# Shaping a nanobody against a copper chaperone

The target was a copper chaperone from Desulfurella, possibly a single domain of the full protein. The binding site covered a patch of its beta sheet and the neighbouring loops.

Target sequence: MRVYVSGMSCQHCKIAVEKAFLAIEGVESVNVNLEDAYADVILKSKVEDKKFSDALVDTAYEVVKIEK

Starting nanobody: QVQLVESGGGVVQPGRSLRLSCAASGFTGRLYDVGWYRQAPGKQRELVARISLIRDTINYADSVKGRFTISRDNSKNTMYLQMNSLKPEDTAVYYCAALIEALSGRIRYHWGQGTQVTVSS

The two are predicted to dock like this:
């Protein structure tokens, strides 16, 4: 699945988003593309889309779209 | 084709103010956010201020809170950054940027060319 995220402008931002998404139960791997503003997420179990938005609460980052 | 053009940069003394403008043209598609970013020599580009059009919120970098104000004028497709109490560490090239979903469905940041701000005695 591909999760589009606003606010990612640097390598530090990439690492922060990757860490936040990896902490979600059921997420196997996360690979962020800074230039195209998305994270490619591989799941090992079913995860509700809301979990990704919730993971970025209180951050400057924001989920803007999810493609499956 | 989306174009973003920054203006208002210059050389000023510490403690003074500048106002940056970002004019947008050729926009089609859905706009998710607009913001100002800066890059000093030898450093990574960093967020300065951002307006989320999804949450209708504004975020500032801690280093500029209370000194800088982002705003936009939707009737002119223009975004502004009011920079007060400028410090030498604010010296950078300032870029405006917008996260846009094109009609094709592609989502990416569009960047202006940058405007130089130099704060020096």
């Amino acid at each position: 699945m591909r999760v589009y995220v606003s606010g990612m402008s640097c390598q530090h931002c990439k690492i922060a988003v990757e860490k936040a998404f990896l902490a979600i139960e059921g997420v196997e791997s996360v690979n962020v593309n800074l230039e195209d503003a998305y994270a490619d997420v591989i799941l090992k179990s079913k995860v509700e889309d809301k979990k990704f938005s919730d993971a970025l609460v209180d951050t400057a980052y924001e989920v803007v779209k999810i493609e499956k | 084709q989306v174009q973003l053009v920054e203006s208002g940069g210059g050389v000023v003394q510490p403690g003074r103010s500048l106002r940056l403008s970002c004019a947008a043209s050729g926009f089609t598609g859905r706009l998710y956010d607009v913001g100002w970013y800066r890059q000093a020599p030898g450093k990574q580009r960093e967020l300065v201020a951002r307006i989320s059009l999804i949450r209708d919120t504004i975020n500032y970098a801690d280093s500029v809170k209370g000194r800088f104000t982002i705003s936009r004028d939707n009737s002119k497709n223009t975004m502004y950054l009011q920079m007060n109490s400028l410090k030498p560490e604010d010296t950078a090239v300032y870029y405006c940027a917008a996260l846009i979903e094109a009609l094709s469905g592609r989502i990416r940041y569009h960047w202006g060319q940058g405007t130089q701000v130099t704060v020096s005695s």

Nothing here was measured: all structures and outcomes were computed. Residues are numbered sequentially along each chain, not by an antibody scheme.

At the start, the binder's CDR2 loop gathered around target E62, all three CDRs touched target V64, and CDR3 reached target Y4, D36 and K65. In each step, a script made one or more changes to the template, meaning the best design so far.

## CDR2 and its neighbours on the sheet

Step 1 was L53G, removing a CDR2 side chain that had no lasting contact with the target. On its own, it appeared neutral for predicted binding and was not kept. Glycine found no partner either, suggesting the leucine contributed little.

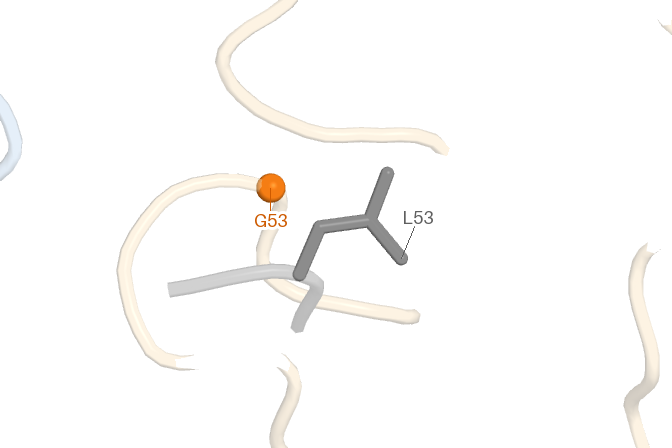
L53G, with the old side chain gray and the new residue orange; target residues, blue in other close-ups, are too distant to appear. These views use one predicted model apiece and draw its polar contacts as dashes; the text goes by what most predictions agree on, which may be fewer bonds.

Step 2 combined D33K, R55N and I107Y. D33 had hydrogen-bonded to target S6, R55 had formed a salt bridge with target E62, and I107 had rested against target Y4 and K65. The variant was predicted to engage the target less strongly than the template did. It could not be placed reliably, so the cause stayed unclear.

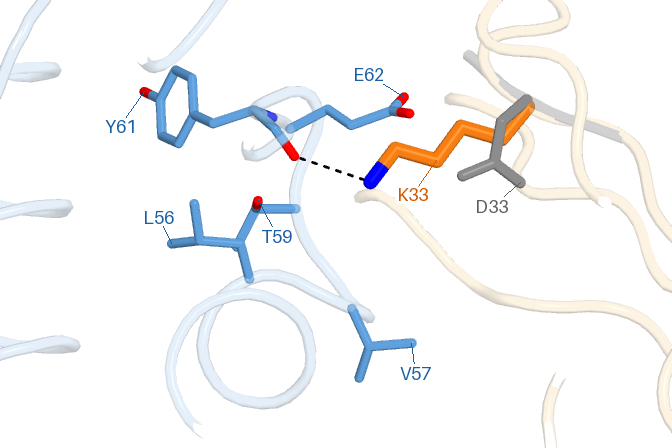
D33K, with the old binder laid onto the new pose, near target T59, Y61 and E62.

Step 3 made I54V, L103S and R106K. I54 had touched target V64, L103 had no regular partner, and R106 had paired with target D36. With these changes, binding was expected to stay about the same, and the template stood. Valine touched target E62 and V64, while lysine only grazed target D36, suggesting that salt bridge was dispensable.

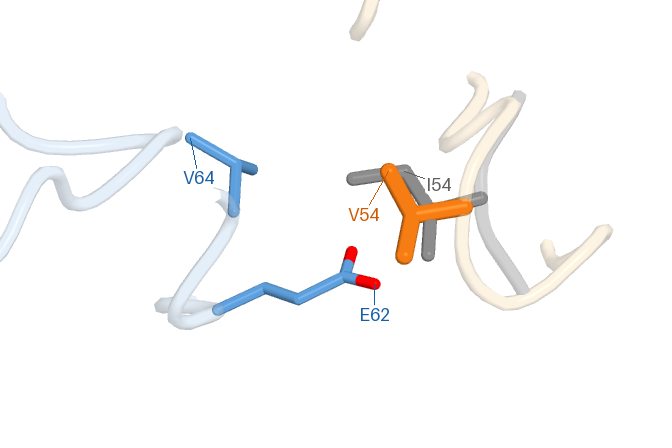
I54V beside target E62 and V64.

Step 4 brought S52R, R55N and I107M. S52 and R55 had both held target E62, by hydrogen bond and salt bridge respectively, and I107 had lain on target Y4 and K65. In this binder, the trio reduced predicted binding. No dependable pose emerged to show which change mattered.

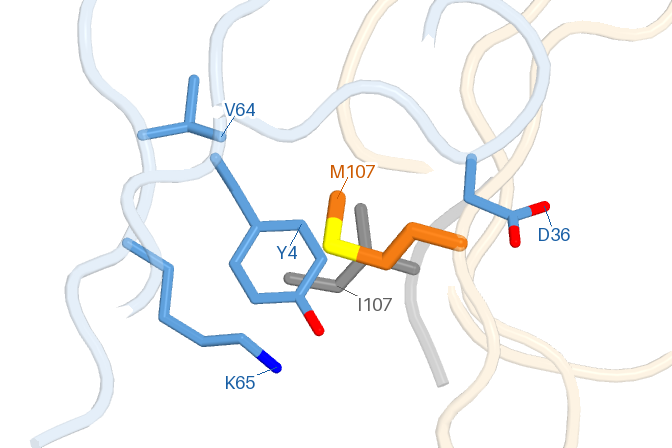
I107M near target Y4, D36, V64 and K65.

Step 5 tried Y32M, I54K and R106H. Y32, in CDR1, and I54 had both covered target V64, while R106 had bridged to target D36. The model rated this binder inferior to the template, with an uncertain pose. Placing a charged lysine beside a nonpolar valine may have been costly, though that change was not isolated.

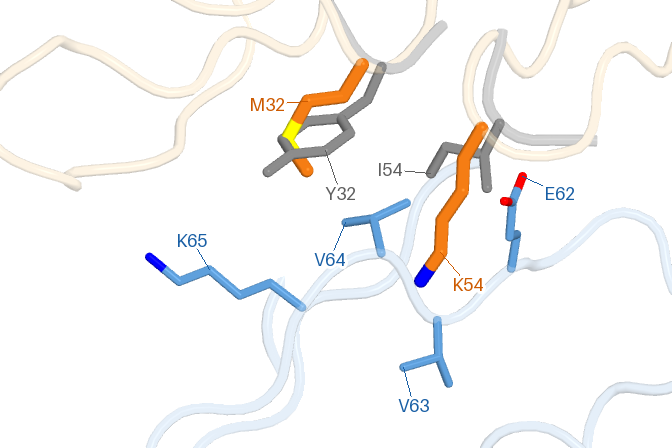
I54K and Y32M along target E62 to K65.

Step 6 was I107K alone, replacing the CDR3 isoleucine that met target Y4 and K65. The prediction against the template: weaker. The complex had no trustworthy arrangement, but a compact, branched hydrocarbon plausibly suited the tyrosine ring better than a flexible chain carrying the same charge as target K65.

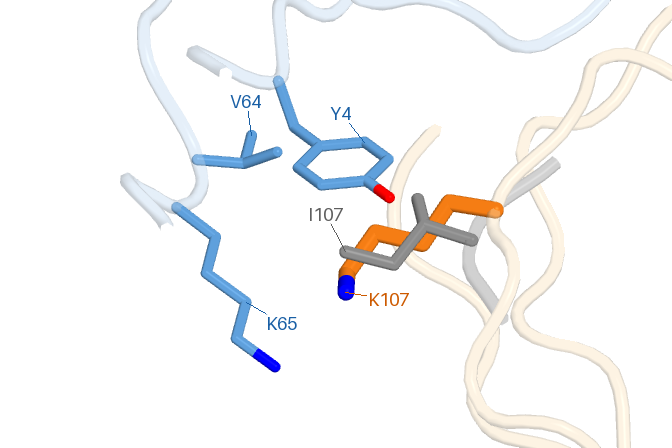
I107K near target Y4, V64 and K65.

## Around the target's glutamate

Step 7, S52N, replaced the CDR2 serine that hydrogen-bonded to target E62. Taken alone, it appeared binding-neutral in the model and was not adopted. Asparagine kept the hydrogen bond, while the binder's R50 lost its salt bridge to that glutamate, perhaps because the two competed for it.

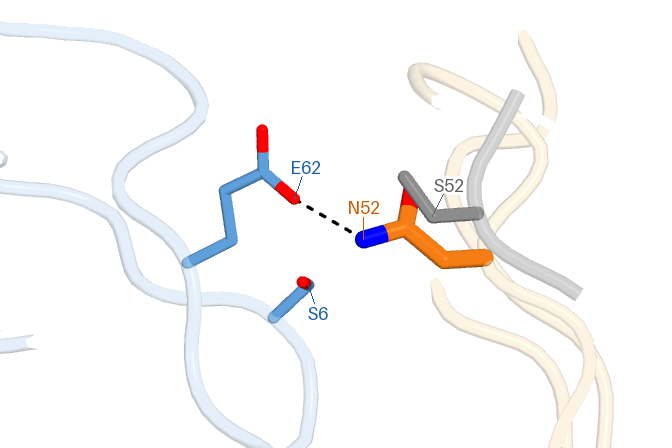
S52N with target S6 and E62.

Step 8, N59F, altered a CDR2 asparagine with no persistent target contact. The variant was predicted to engage the target more strongly than the template did, and took its place. Phenylalanine settled against target T59 and A60, probably burying surface that the smaller, polar amide had left open. In the framework, Q44 also reached target C10, and the backbone of R45 hydrogen-bonded to target S9.

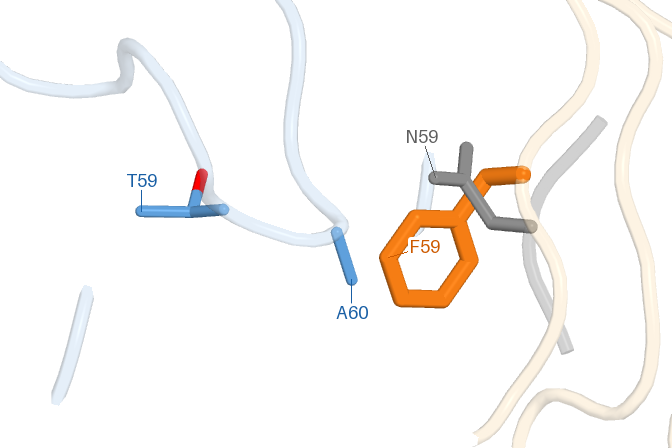
N59F beside target T59 and A60.

Step 9 repeated S52N, now alongside F59, again replacing the serine bonded to target E62. Introduced here, it was expected to weaken binding. Asparagine bonded to and pressed against the glutamate, and Y32 reached target K65, but D33 lost its packing with target S6, as did I54 with target V64. Those losses may have outweighed the gains.

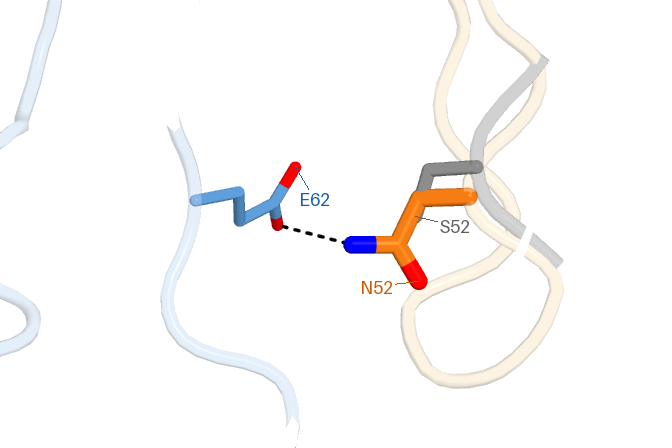
S52N beside target E62.

## From the sheet to the target's loops

Step 10 joined Y32M, I54V and Y109R. Y32 and I54 had flanked target V64, while Y109, in CDR3, had hydrogen-bonded to the backbone of target G7 and leaned on target A37. Together the changes reduced predicted binding. Without a credible pose, contacts offered no explanation.

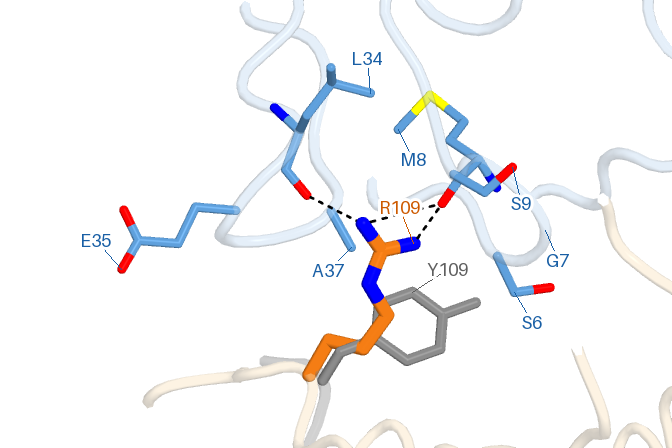
Y109R near target G7, M8, L34 and A37.

Step 11 tested Y109R alone, replacing that same partner of target G7 and A37. The computed result made the binder inferior to the template, and its placement was unresolved. In this setting, the flexible arginine apparently could not stand in for the rigid ring and its hydrogen bond.

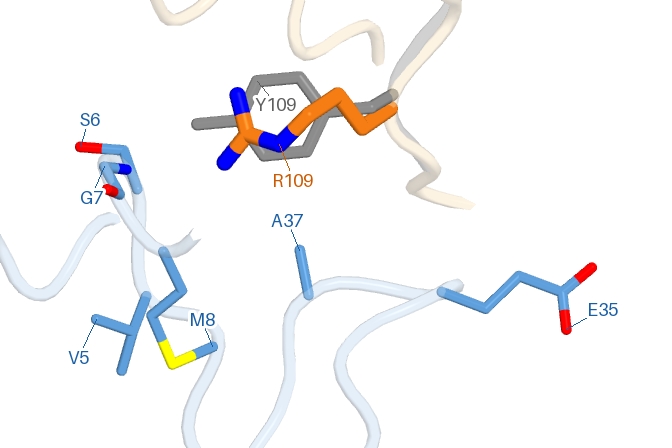
Y109R with target S6, G7, M8 and A37.

Step 12 made I54K, L99Q and Y109M. I54 had touched target V64, L99 in CDR3 had covered target S6 and V64, and Y109 had met target G7 and A37. Predicted binding versus the template: weaker. No clear pose resulted; added polarity around the valine and loss of the tyrosine were both possible causes.

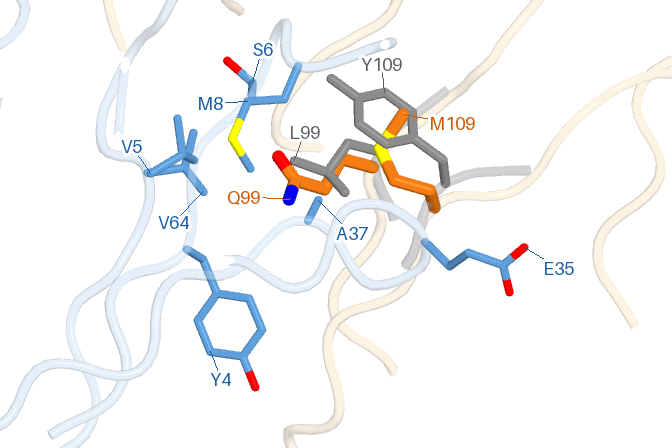
L99Q and Y109M near target Y4, S6, A37 and V64.

Step 13 combined Y32M, S52N and Y109R. The old residues had contacted target V64, target E62, and target G7 and A37, respectively. Taken together, the changes appeared to favor binding greatly in the model, and this became the template.

Methionine spanned target V64 and K65. Asparagine held target E62 and added a hydrogen bond to the backbone of target V63. Arginine, a long side chain rich in hydrogen-bond donors, reached the backbones of target M8 and L34 and lay along target D36 and A37, bonding to that aspartate through its own backbone. Elsewhere, L47 met target G7 and R50 replaced L99 in packing against target S6, while R106 lost its salt bridge and R30 approached the like-charged target K65.

S52N and Y109R had each lost alone on the same template, and Y32M with Y109R had lost alongside I54V. The changes therefore probably depended on one another, perhaps through a small shift in how the nanobody sat.

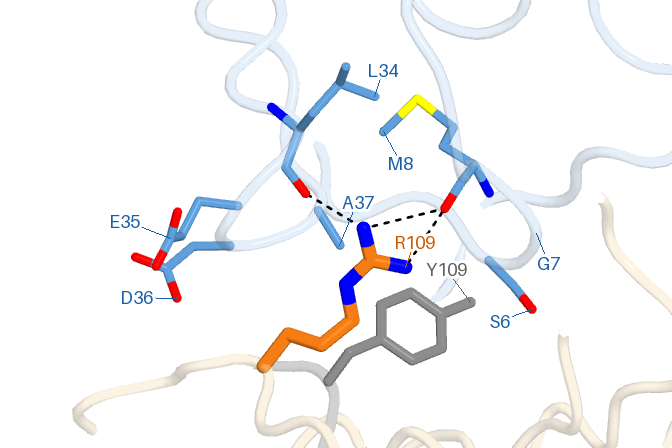
Y109R among target M8, L34, D36 and A37.

## The CDR2 and CDR3 flanks

Step 14, N52Y, replaced the asparagine bonded to target E62 and the backbone of target V63. The variant was predicted to engage the target far less strongly than the template did. It had no reliable pose, but a bulky ring likely could not fit where a short polar side chain had.

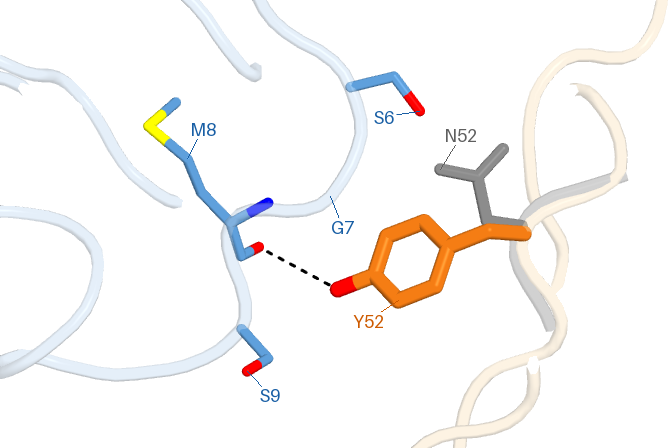
N52Y, with the old binder laid onto the new pose, near target S6 to S9.

Step 15, I107M, swapped the isoleucine resting on target Y4. With it introduced, binding was expected to weaken sharply. Methionine still touched the tyrosine, but M32 and R30 drew away from target K65. The contacts hardly explained so large a drop; as with lysine earlier, an unbranched chain may have lacked the shape to brace CDR3.

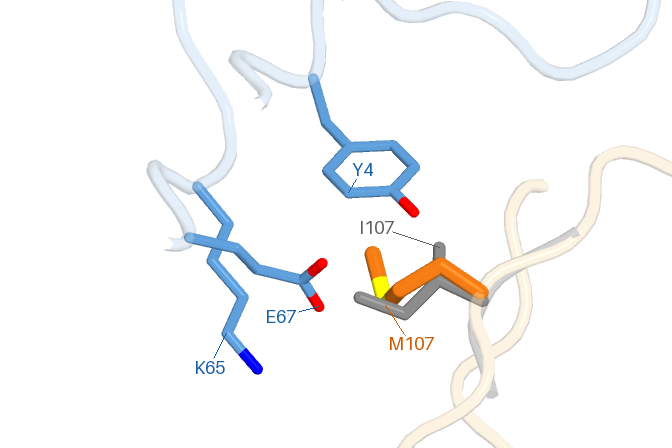
I107M with target Y4, K65 and E67.

Step 16 made R55V, T57R and R109K. R55 had bonded to target S53 and E62, T57 in CDR2 to that same glutamate, and R109 to target M8, L34 and D36. In this binder, the set greatly reduced predicted binding. Valine scarcely reached target E62, although R57 supplied a salt bridge. Of arginine's hydrogen bonds, lysine kept only the one to target M8, and I54 left target V64. Preserving charge was apparently not enough.

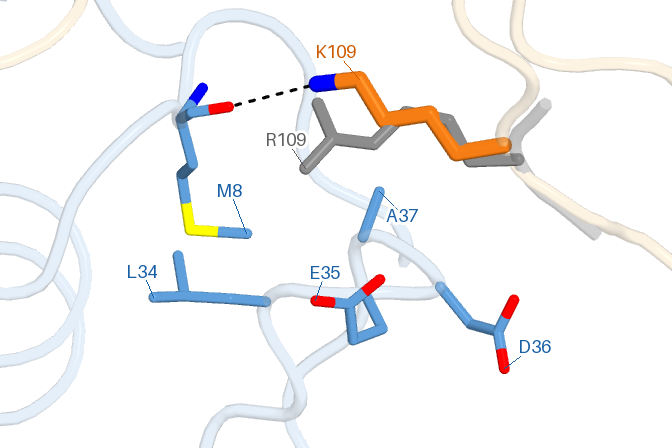
R109K near target M8, L34, D36 and A37.

Step 17, R109Y, restored the original tyrosine in place of the arginine bonded to target M8, L34 and D36. The model made this binder far inferior to the template. Tyrosine returned to target G7 and A37, and R106 regained its salt bridge, but M32 slipped off target V64, L47 left target G7, and R50 lost its hydrogen bond to target S6. This isolated arginine's value alongside M32 and N52, where it seemingly helped seat the wider interface.

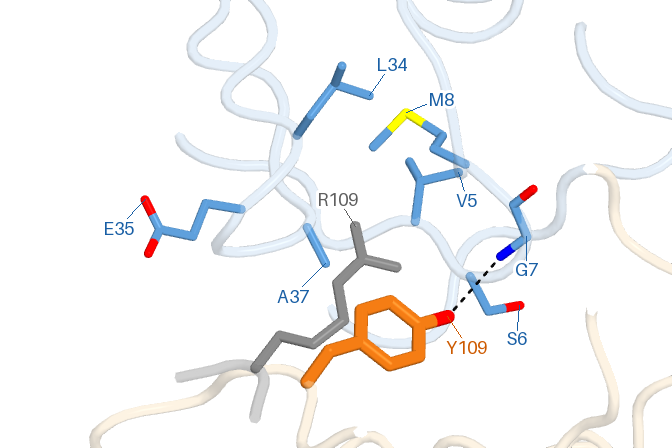
R109Y near target G7, M8, L34 and A37.

Step 18 tried R50G, R55Y and R108K. R50 had linked target S6, A60 and E62, R55 had held target S53 and E62, and R108 in CDR3 had touched target D36. The prediction against the template: far weaker. The pose was doubtful, plausibly because both salt-bridge partners of the glutamate were gone.

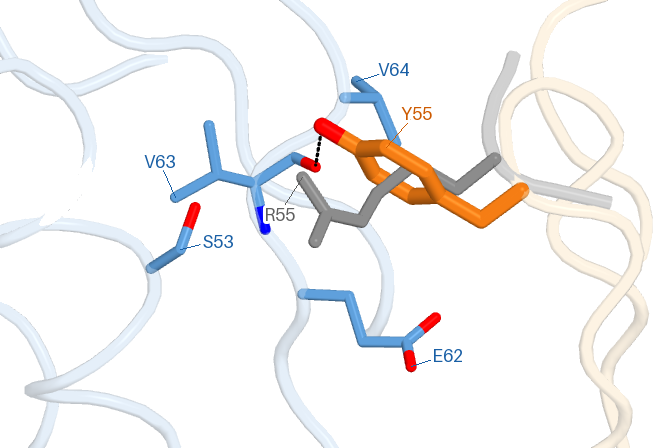
R55Y with target S53, E62, V63 and V64.

Step 19 combined R50L, R108K and R109F. R50 had bonded to target S6, A60 and E62, R108 had rested on target D36, and R109 had gripped target M8, L34 and D36. Together, the changes appeared to strongly disfavor binding in the model. No convincing pose formed, and neither leucine nor phenylalanine could supply arginine's side-chain hydrogen bonds, a likely reason.

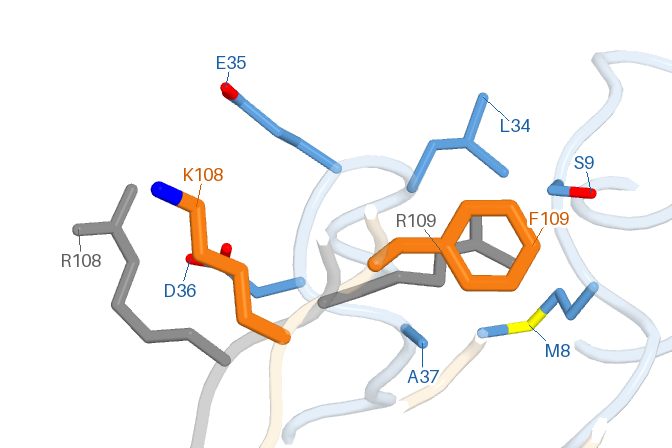
R109F and R108K near target M8, L34, D36 and A37.

## The whole interface

The best design came from step 13 and carried Y32M, S52N, N59F and Y109R. It was predicted to bind far better than the start, with a confidently modelled interface.

Final nanobody: QVQLVESGGGVVQPGRSLRLSCAASGFTGRLMDVGWYRQAPGKQRELVARINLIRDTIFYADSVKGRFTISRDNSKNTMYLQMNSLKPEDTAVYYCAALIEALSGRIRRHWGQGTQVTVSS

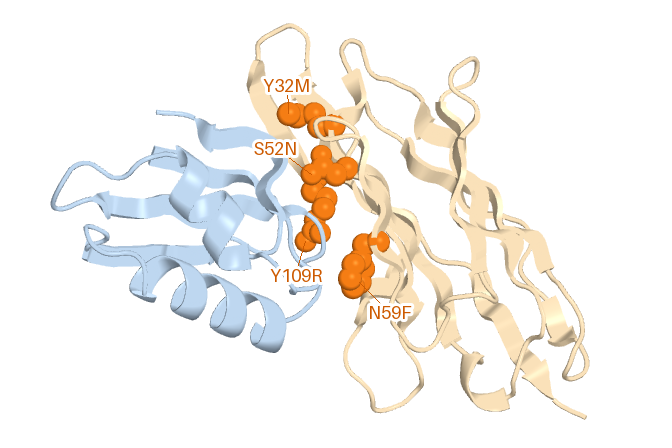
The final complex, with the target pale blue, the binder pale orange and side chains that differ from the start as orange spheres.

The predictions favor a polar CDR2 cluster around target E62: arginines at binder positions 50 and 55, with the short hydrogen-bonding N52 and T57. Nearby, D33 and R50 bond to target S6. Nonpolar side chains carry the packing, with M32, I54 and L99 on target V64, branched I107 on target Y4, and aromatic F59 on target A60. Several of these were only changed in groups, so their individual roles remain inferred.

At the target's loops, the predictions favor arginine at binder position 109 to reach backbone groups, though it helped only in the company of M32 and N52. They argue against bulk at binder position 52, lysine or methionine at 107 and, less certainly, polar replacements at 54 and 99 or removal of the arginines facing target E62.